# A nanobody against a transcriptional regulator

The target was a transcriptional regulator, possibly a single domain of it: MIRQKILQQLLEWIECNLEHPISIEDIAQKSGYSRRNIQLLFRNFMHVPLGEYIRKRRLCRAAILVRLTAKSMLDIALSLHFDSQQSFSREFKKLFGCSPREYRHRDYWDLANIFPSF

Starting nanobody, numbered sequentially along the chain: QVQLVESGGGVVQPGRSLRLSCAASGFIIRLFPTGWYRQAPGKQRELVASIGSGGGLTNYADSVKGRFTISRDNSKNTMYLQMNSLKPEDTAVYYCAKADPFRPPGVDYWGQGTQVTVSS

This is the structural model for those sequences.
Amino acid sequence: MIRQKILQQLLEWIECNLEHPISIEDIAQKSGYSRRNIQLLFRNFMHVPLGEYIRKRRLCRAAILVRLTAKSMLDIALSLHFDSQQSFSREFKKLFGCSPREYRHRDYWDLANIFPSF
Amino acid sequence: QVQLVESGGGVVQPGRSLRLSCAASGFIIRLFPTGWYRQAPGKQRELVASIGSGGGLTNYADSVKGRFTISRDNSKNTMYLQMNSLKPEDTAVYYCAKADPFRPPGVDYWGQGTQVTVSS
């Protein structure tokens, strides 16, 4: 369906742009829908609000940066457009069950059970 | 309800080919990462191949690179695994899987599995 293809292309664009500002105006332009209609379509197909989707995808990208780089928590939070290091750490803990610092210093990281592509 | 149904398994000789299918229902396959896992007797389930939401990013286990190809047909809501140059060590139950984009990377739903046996 045309709506599914448009949404798929939007998801790909979001994933490639997590480290850049993403406004609702950008998303409306990319999708060809009004700001209201793309938010409704997104919620209906993905079962989450568009803003929550972007925020959680940024947290998942952050988890990779936390384990694979030496970047500071501030640098990671800023690069992924969180309002502050404090808000980043709070949201990270909510999603992953531990702080970003704790996540970085775990004795092991189980890559075998991770889908590598989003 | 989400459902994943594998088919196309069987018994084949080494060097031959098989194509596995995974019919998805209850979600739109092009919008989610999906993949194939396998479990040989006495071993842990391992990732064989995955394909990202949108179909652009594919990954393969080193043991199958160059021999196996993952693909999707979005019009049929179906994922495939083309398995060429099969070896006895490819013998396993093959499962298709759907990821959840919001949980720690992992499988959200599994299929029931289809047996692949490669024997001389």
């Amino acid at each position: 369906m045309i709506r599914q293809k448009i949404l798929q292309q939007l998801l790909e664009w979001i994933e490639c742009n997590l480290e850049h500002p993403i406004s609702i105006e950008d998303i409306a332009q990319k999708s060809g829908y009004s700001r209201r209609n793309i938010q409704l379509l997104f919620r209906n197909f993905m079962h989450v609000p568009l803003g929550e989707y972007i925020r959680k995808r940024r947290l998942c990208r952050a988890a990779i940066l936390v384990r694979l780089t030496a970047k500071s928590m501030l640098d990671i939070a800023l690069s992924l457009h969180f309002d502050s290091q404090q808000s980043f750490s709070r949201e990270f803990k909510k999603l992953f069950g531990c702080s970003p610092r704790e996540y970085r210093h775990r004795d092991y990281w189980d890559l075998a059970n991770i889908f590598p592509s989003f | 309800q989400v459902q994943l149904v594998e088919s196309g398994g069987g018994v084949v000789q080494p060097g031959r080919s098989l194509r596995l299918s995974c019919a998805a229902s209850g979600f739109i396959i092009r919008l989610f990462p999906t993949g194939w896992y396998r479990q040989a007797p006495g071993k842990q389930r391992e990732l064989v191949a995955s394909i990202g939401s949108g179909g652009g990013l594919t990954n393969y286990a080193d043991s199958v690179k160059g021999r196996f190809t993952i693909s999707r047909d979005n019009s049929k809501n179906t994922m495939y695994l083309q398995m060429n140059s099969l070896k006895p060590e490819d013998t396993a139950v093959y499962y298709c899987a759907k990821a959840d984009p919001f949980r720690p990377p992992g499988v959200d739903y599994w299929g029931q599995g289809t047996q692949v046996t490669v024997s001389s």

All structures and effects were computed rather than measured, each effect coming from a comparison of predicted interfaces.

## CDR2 and the surface facing target F115

With S53W present, the binder's predicted hold on the target stayed about the same. The CDR2 serine had only grazed target E12 and F118, whereas tryptophan lay against target L11, E15, R57 and F118. The wider contact brought no clear benefit, so serine stayed.

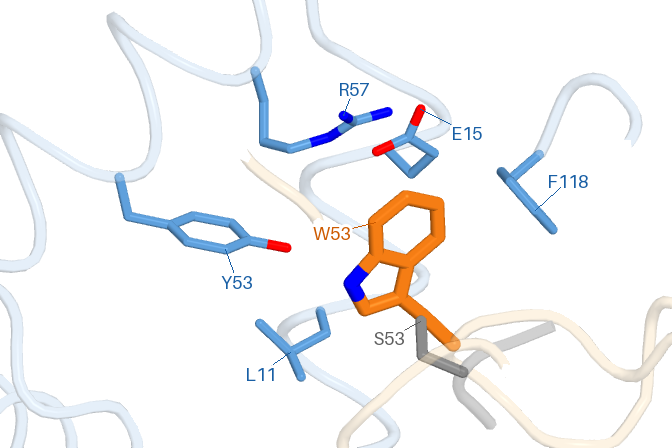
S53W near target L11, E15, Y53, R57 and F118, with the old side chain gray, the new one orange and target residues blue. Only one of the repeated predictions is pictured each time, with dashes for its possible hydrogen bonds; the text goes by what most predictions agree on, which may be fewer bonds.

The mutant bearing G54F was predicted to fall far short of the working design. Binder G54 had made a backbone hydrogen bond to target Q8, and the mutant could not be placed reliably. This part of CDR2 may need glycine's small size or flexibility.

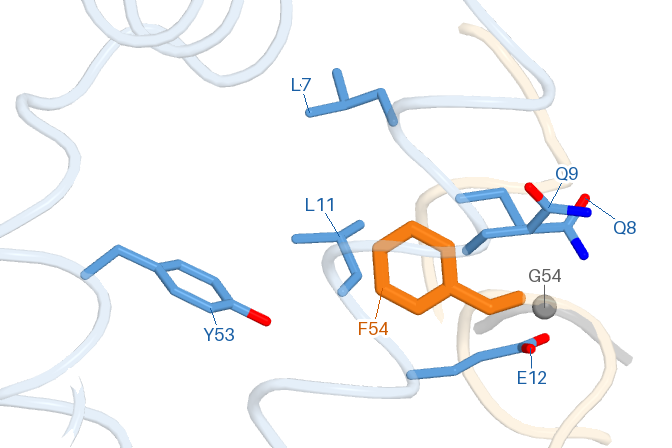
G54F laid onto the earlier design's pose, near target Q8, L11 and E12.

G35S, when placed in the working design, shifted predicted binding unfavorably. The CDR1 glycine had just reached target F115, and serine left the pose uncertain. Perhaps even a small side chain crowded that ring.

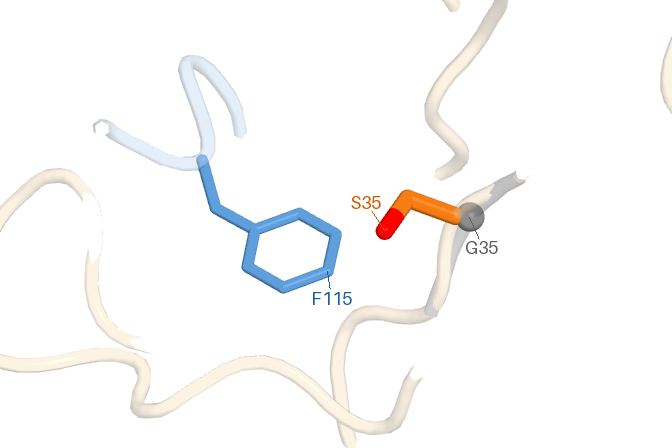
G35S superimposed on the earlier design's pose, beside target F115.

With A99V in CDR3, the expected grip changed little. Alanine had rested on target F115, but valine found no steady partner. Packing by binder R30, L47 and S50 on target Q8, P116 and F115, respectively, also disappeared. The contacts did not explain why this cost so little, and alanine was retained.

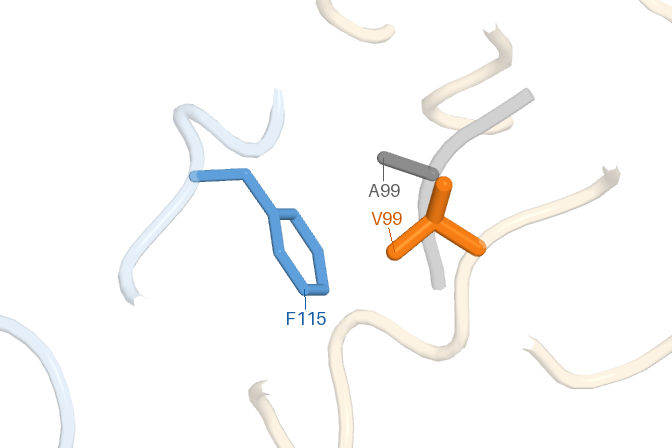
A99V beside target F115.

## CDR1 and CDR3

The binder bearing I28V and P33A outperformed the working design in the prediction, and both CDR1 mutations were carried forward. Valine preserved isoleucine's packing against target Q4 and F45, while alanine kept proline's contact with target F118 but gave up F115. Binder S50 gained target P116 and binder P104 gained target C60, although binder R30 and L47 stopped packing against target Q8 and P116. Smaller side chains may have let the binder settle differently, but neither mutation could be credited alone.

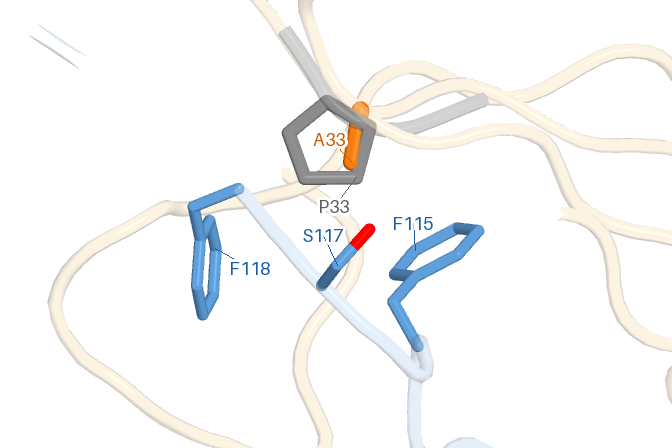
P33A with target F115, S117 and F118.

G106S shifted modelled binding favorably and joined the working design. Both glycine and serine merely brushed target F115, but binder F102 gained contact with target R57. Serine may have acted indirectly, by restricting the shape of CDR3.

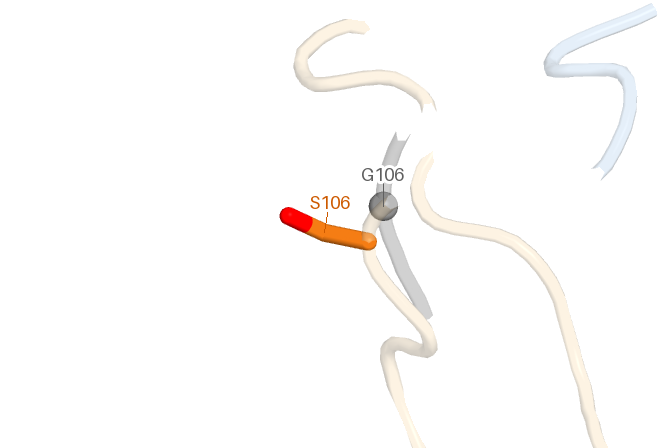
G106S, with no target residue close enough to be drawn.

Once A33Y was present, the predicted hold loosened greatly. Alanine had fitted against target F118, whereas tyrosine gave no dependable pose. Since proline and alanine had both been accommodated, the space was probably too tight for an aromatic ring.

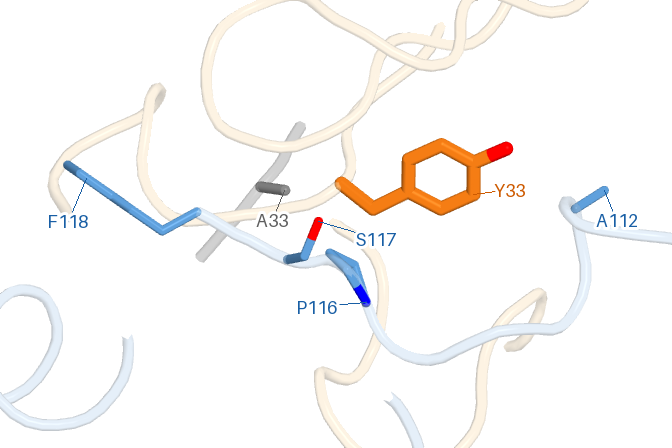
A33Y with target A112, P116, S117 and F118.

The mutant carrying L31G and D100N was computed to perform far below the working design, and its placement was uncertain. Binder L31 had nestled among target L7, Q8, L11, F45 and M46, while binder D100 had scarcely met target S117. Removing leucine from that largely hydrophobic patch was the likelier cause, though the pair could not establish this.

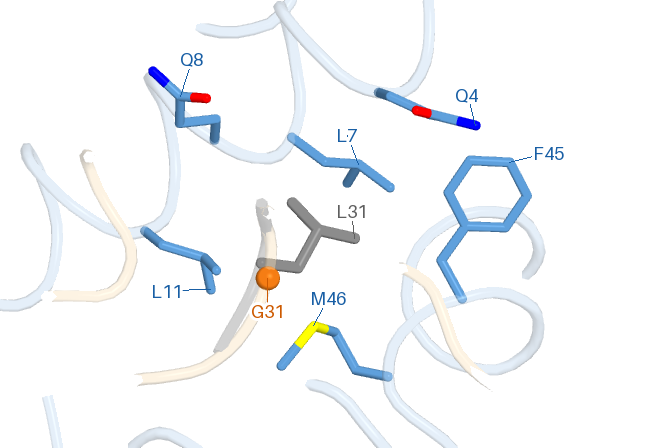
L31G laid onto the earlier design's pose, among target L7, Q8, L11, F45 and M46.

P105G, when placed in the working design, improved predicted binding greatly and was kept. Proline had packed against target I114; glycine instead formed a backbone-to-backbone hydrogen bond with target F115, and binder A33 gained target P116. Proline lacks an amide hydrogen and constrains the chain, so glycine plausibly supplied a donor, or the freedom to align CDR3 with the target loop.

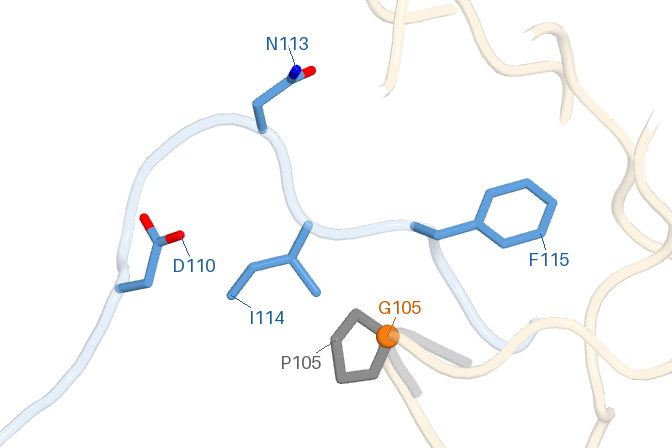
P105G with target D110, N113, I114 and F115.

With R30T and G105W together, the expected hold was much weaker. Threonine kept arginine's hydrogen bond to target Q8 but lost its packing on Q4 and K5. Tryptophan retained the backbone bond to target F115 and added contacts with target I64, Y103, W109 and I114, while binder P104 left target S117. Lost CDR1 packing or strain in CDR3 could have outweighed the added surface.

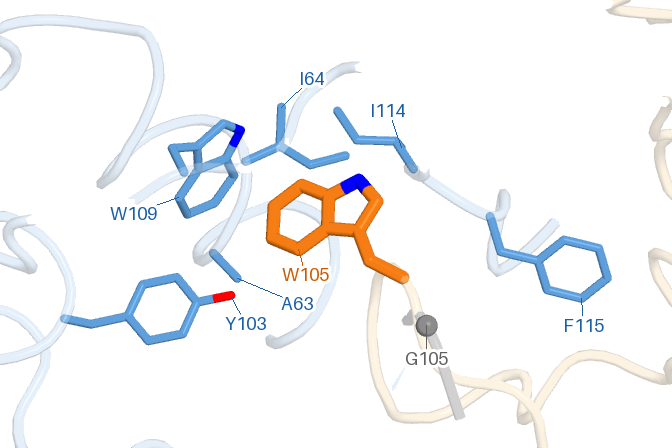
G105W among target I64, Y103, W109, I114 and F115.

## Contacts with the target's helices and C-terminal loop

The binder bearing G54Y and P101I was predicted to do far worse than the working design. Binder G54 had by now only skimmed target Q8 and E12, and the backbone of binder P101 had hydrogen-bonded to target R57. No reliable pose emerged. Bulk at position 54 recalled G54F, but losing proline's rigidity may also have mattered.

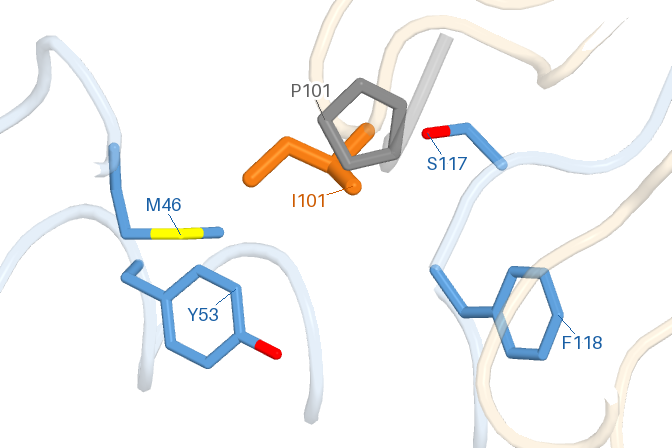
P101I with target M46, Y53, S117 and F118.

Introducing F32Y and A97L shifted computed binding sharply for the worse. Binder position 32 still met target M46, and position 97 still met target F115. Hydrogen bonds appeared from binder Y37 to the target N113 backbone and from the binder G54 backbone to target Q8. Binder P104 reached target F96, while binder A33 lost target P116. These contacts did not account for so large a decline.

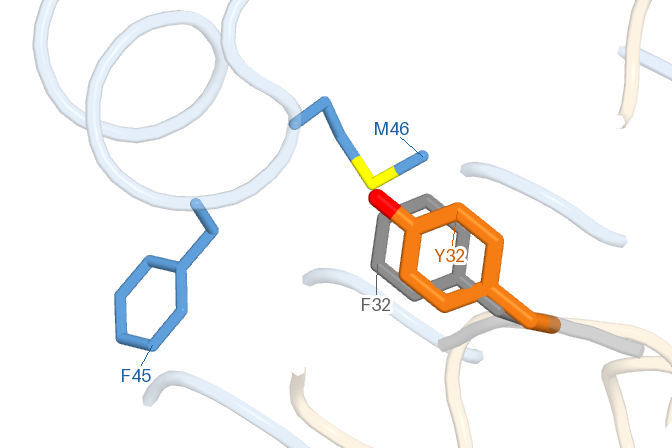
F32Y beside target F45 and M46.

When G54H and V107N were present, the modelled grip loosened markedly. Histidine pressed against target E12, which glycine had hardly reached, but asparagine gave up most of valine's contact with target F115. The backbones of binder R30 and S53 gained hydrogen bonds to target Q8, yet binder A33 and S50 lost target P116, and binder A97 lost target F115. The new polar contacts apparently could not replace nonpolar packing around the target loop, whichever mutation was responsible.

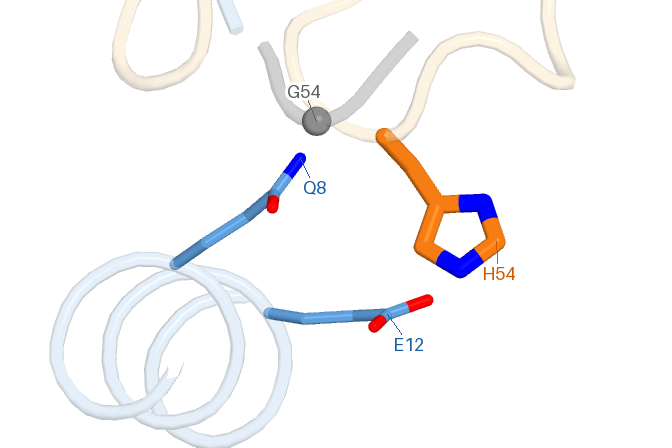
G54H beside target Q8 and E12.

The mutant with P101E and P104F trailed the working design by a wide predicted margin and had no trustworthy pose. Binder P101 had offered a backbone hydrogen bond to target R57, and binder P104 had lain against target C60 and S117. Either proline may have helped hold CDR3 in shape.

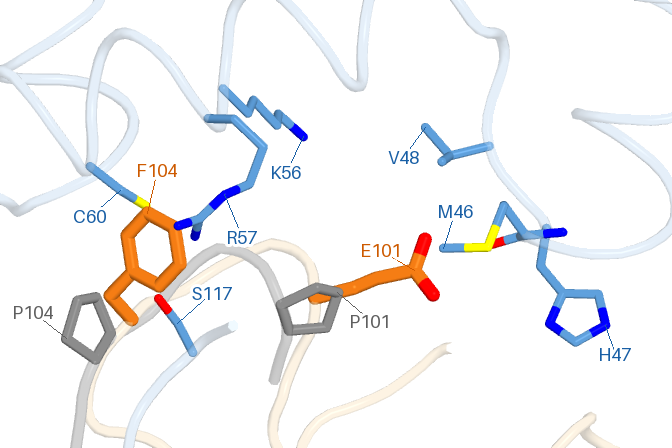
P104F and P101E laid onto the earlier design's pose, near target M46, K56, R57, C60 and S117.

G52S and D100N, added to the working design, left predicted binding about where it was and were not kept. Before and after, binder position 52 only grazed target F118, as position 100 did target S117. This tolerance suggested that L31G had driven the earlier decline with D100N.

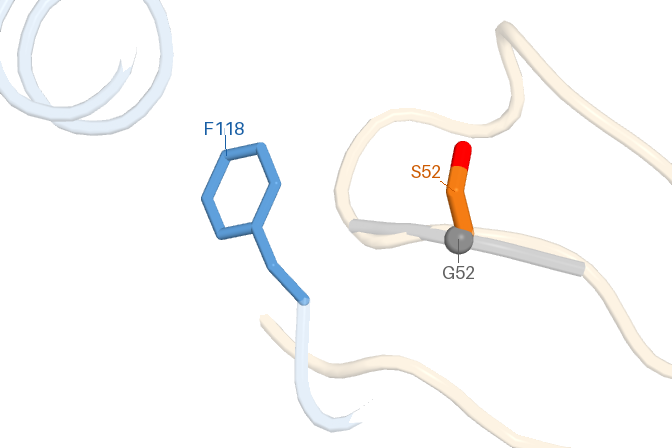
G52S beside target F118.

With S50L in CDR2, the expected hold slackened greatly. Leucine touched target F115 and P116 just as serine had, but binder A97 lost target F115, and binder P104 exchanged target S117 for F96 and I114. The larger side chain may have displaced the target loop from its other partners.

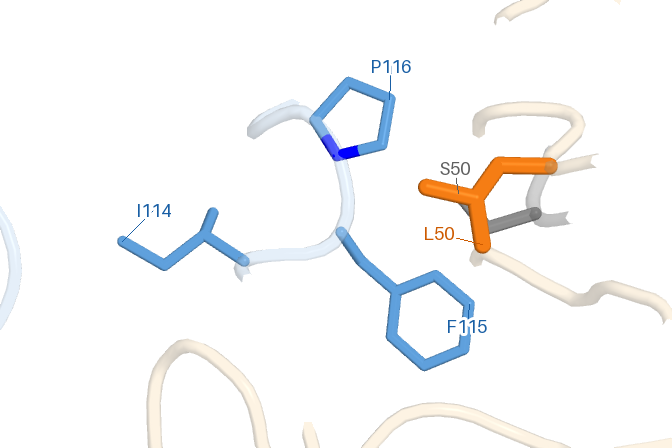
S50L with target I114, F115 and P116.

## The CDR1 side of the interface

The binder bearing L31V fell far below the working design in predicted binding. Leucine had spanned target L7, Q8, L11, F45 and M46, whereas valine yielded no convincing pose. Hydrophobicity alone seemed insufficient: the shorter, beta-branched side chain probably lacked the necessary reach and shape.

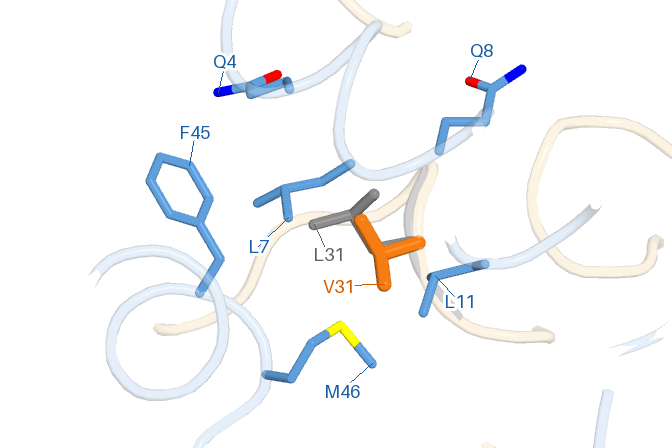
L31V superimposed on the earlier design's pose, among target L7, Q8, L11, F45 and M46.

F27Y, when placed in the working design, weakened predicted binding. Phenylalanine had lightly touched target H47, and tyrosine made no lasting contact. So small a loss explained little, though the added hydroxyl might have disturbed the packing of CDR1 itself.

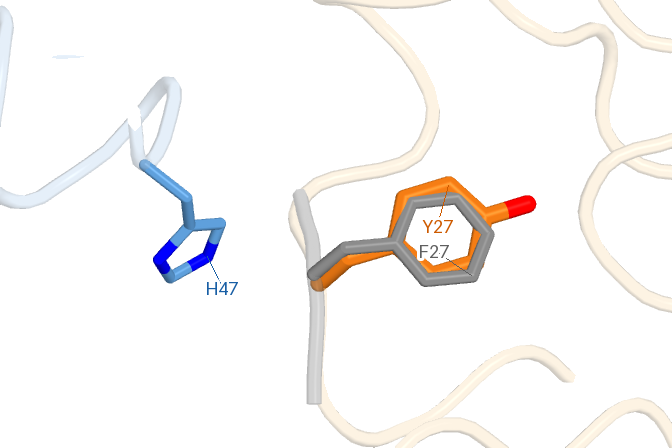
F27Y beside target H47.

## The interface as a whole

The best design combined I28V, P33A, P105G and G106S. Its interface was modelled with confidence, and it was predicted to bind far better than the starting nanobody.

Final sequence: QVQLVESGGGVVQPGRSLRLSCAASGFVIRLFATGWYRQAPGKQRELVASIGSGGGLTNYADSVKGRFTISRDNSKNTMYLQMNSLKPEDTAVYYCAKADPFRPGSVDYWGQGTQVTVSS

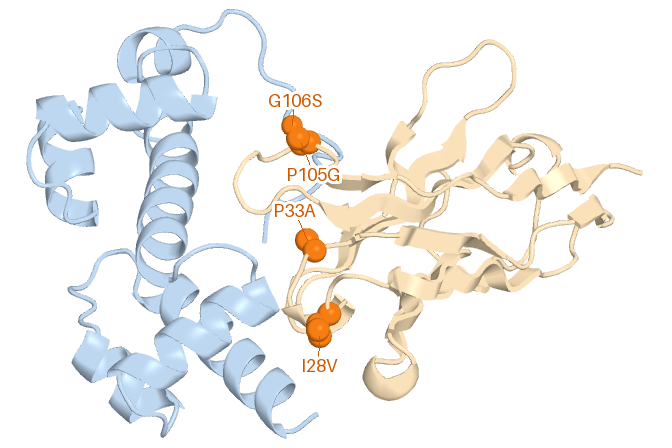
The whole final complex, with the target pale blue, the binder pale orange and side chains that differ from the start as orange spheres.

In CDR1, the predictions favored leucine at binder position 31, against the hydrophobic patch on the target's helices. Around it, binder V28 and F32 covered target F45 and M46, and the long side chain of binder R30 lay along target Q4 and K5, with a hydrogen bond to Q8.

In CDR3, the favored binder set aromatic F102 against target V48, Y53, K56 and R57, and hydrogen-bonded its R103 to the backbone of target L95. It kept prolines at 101 and 104, with serine at 106 and glycine at 105, which paired with the backbone of target F115.

Against target F115, P116 and F118, the predictions favored small binder residues at 33, 35 and 50, with further packing from binder Y37, L47, A97, A99 and V107. They argued against shortening binder L31, adding a hydroxyl to F27, or placing bulk at 33, 50 or 54. Larger side chains that touched more of the target brought no predicted gain in these mutants.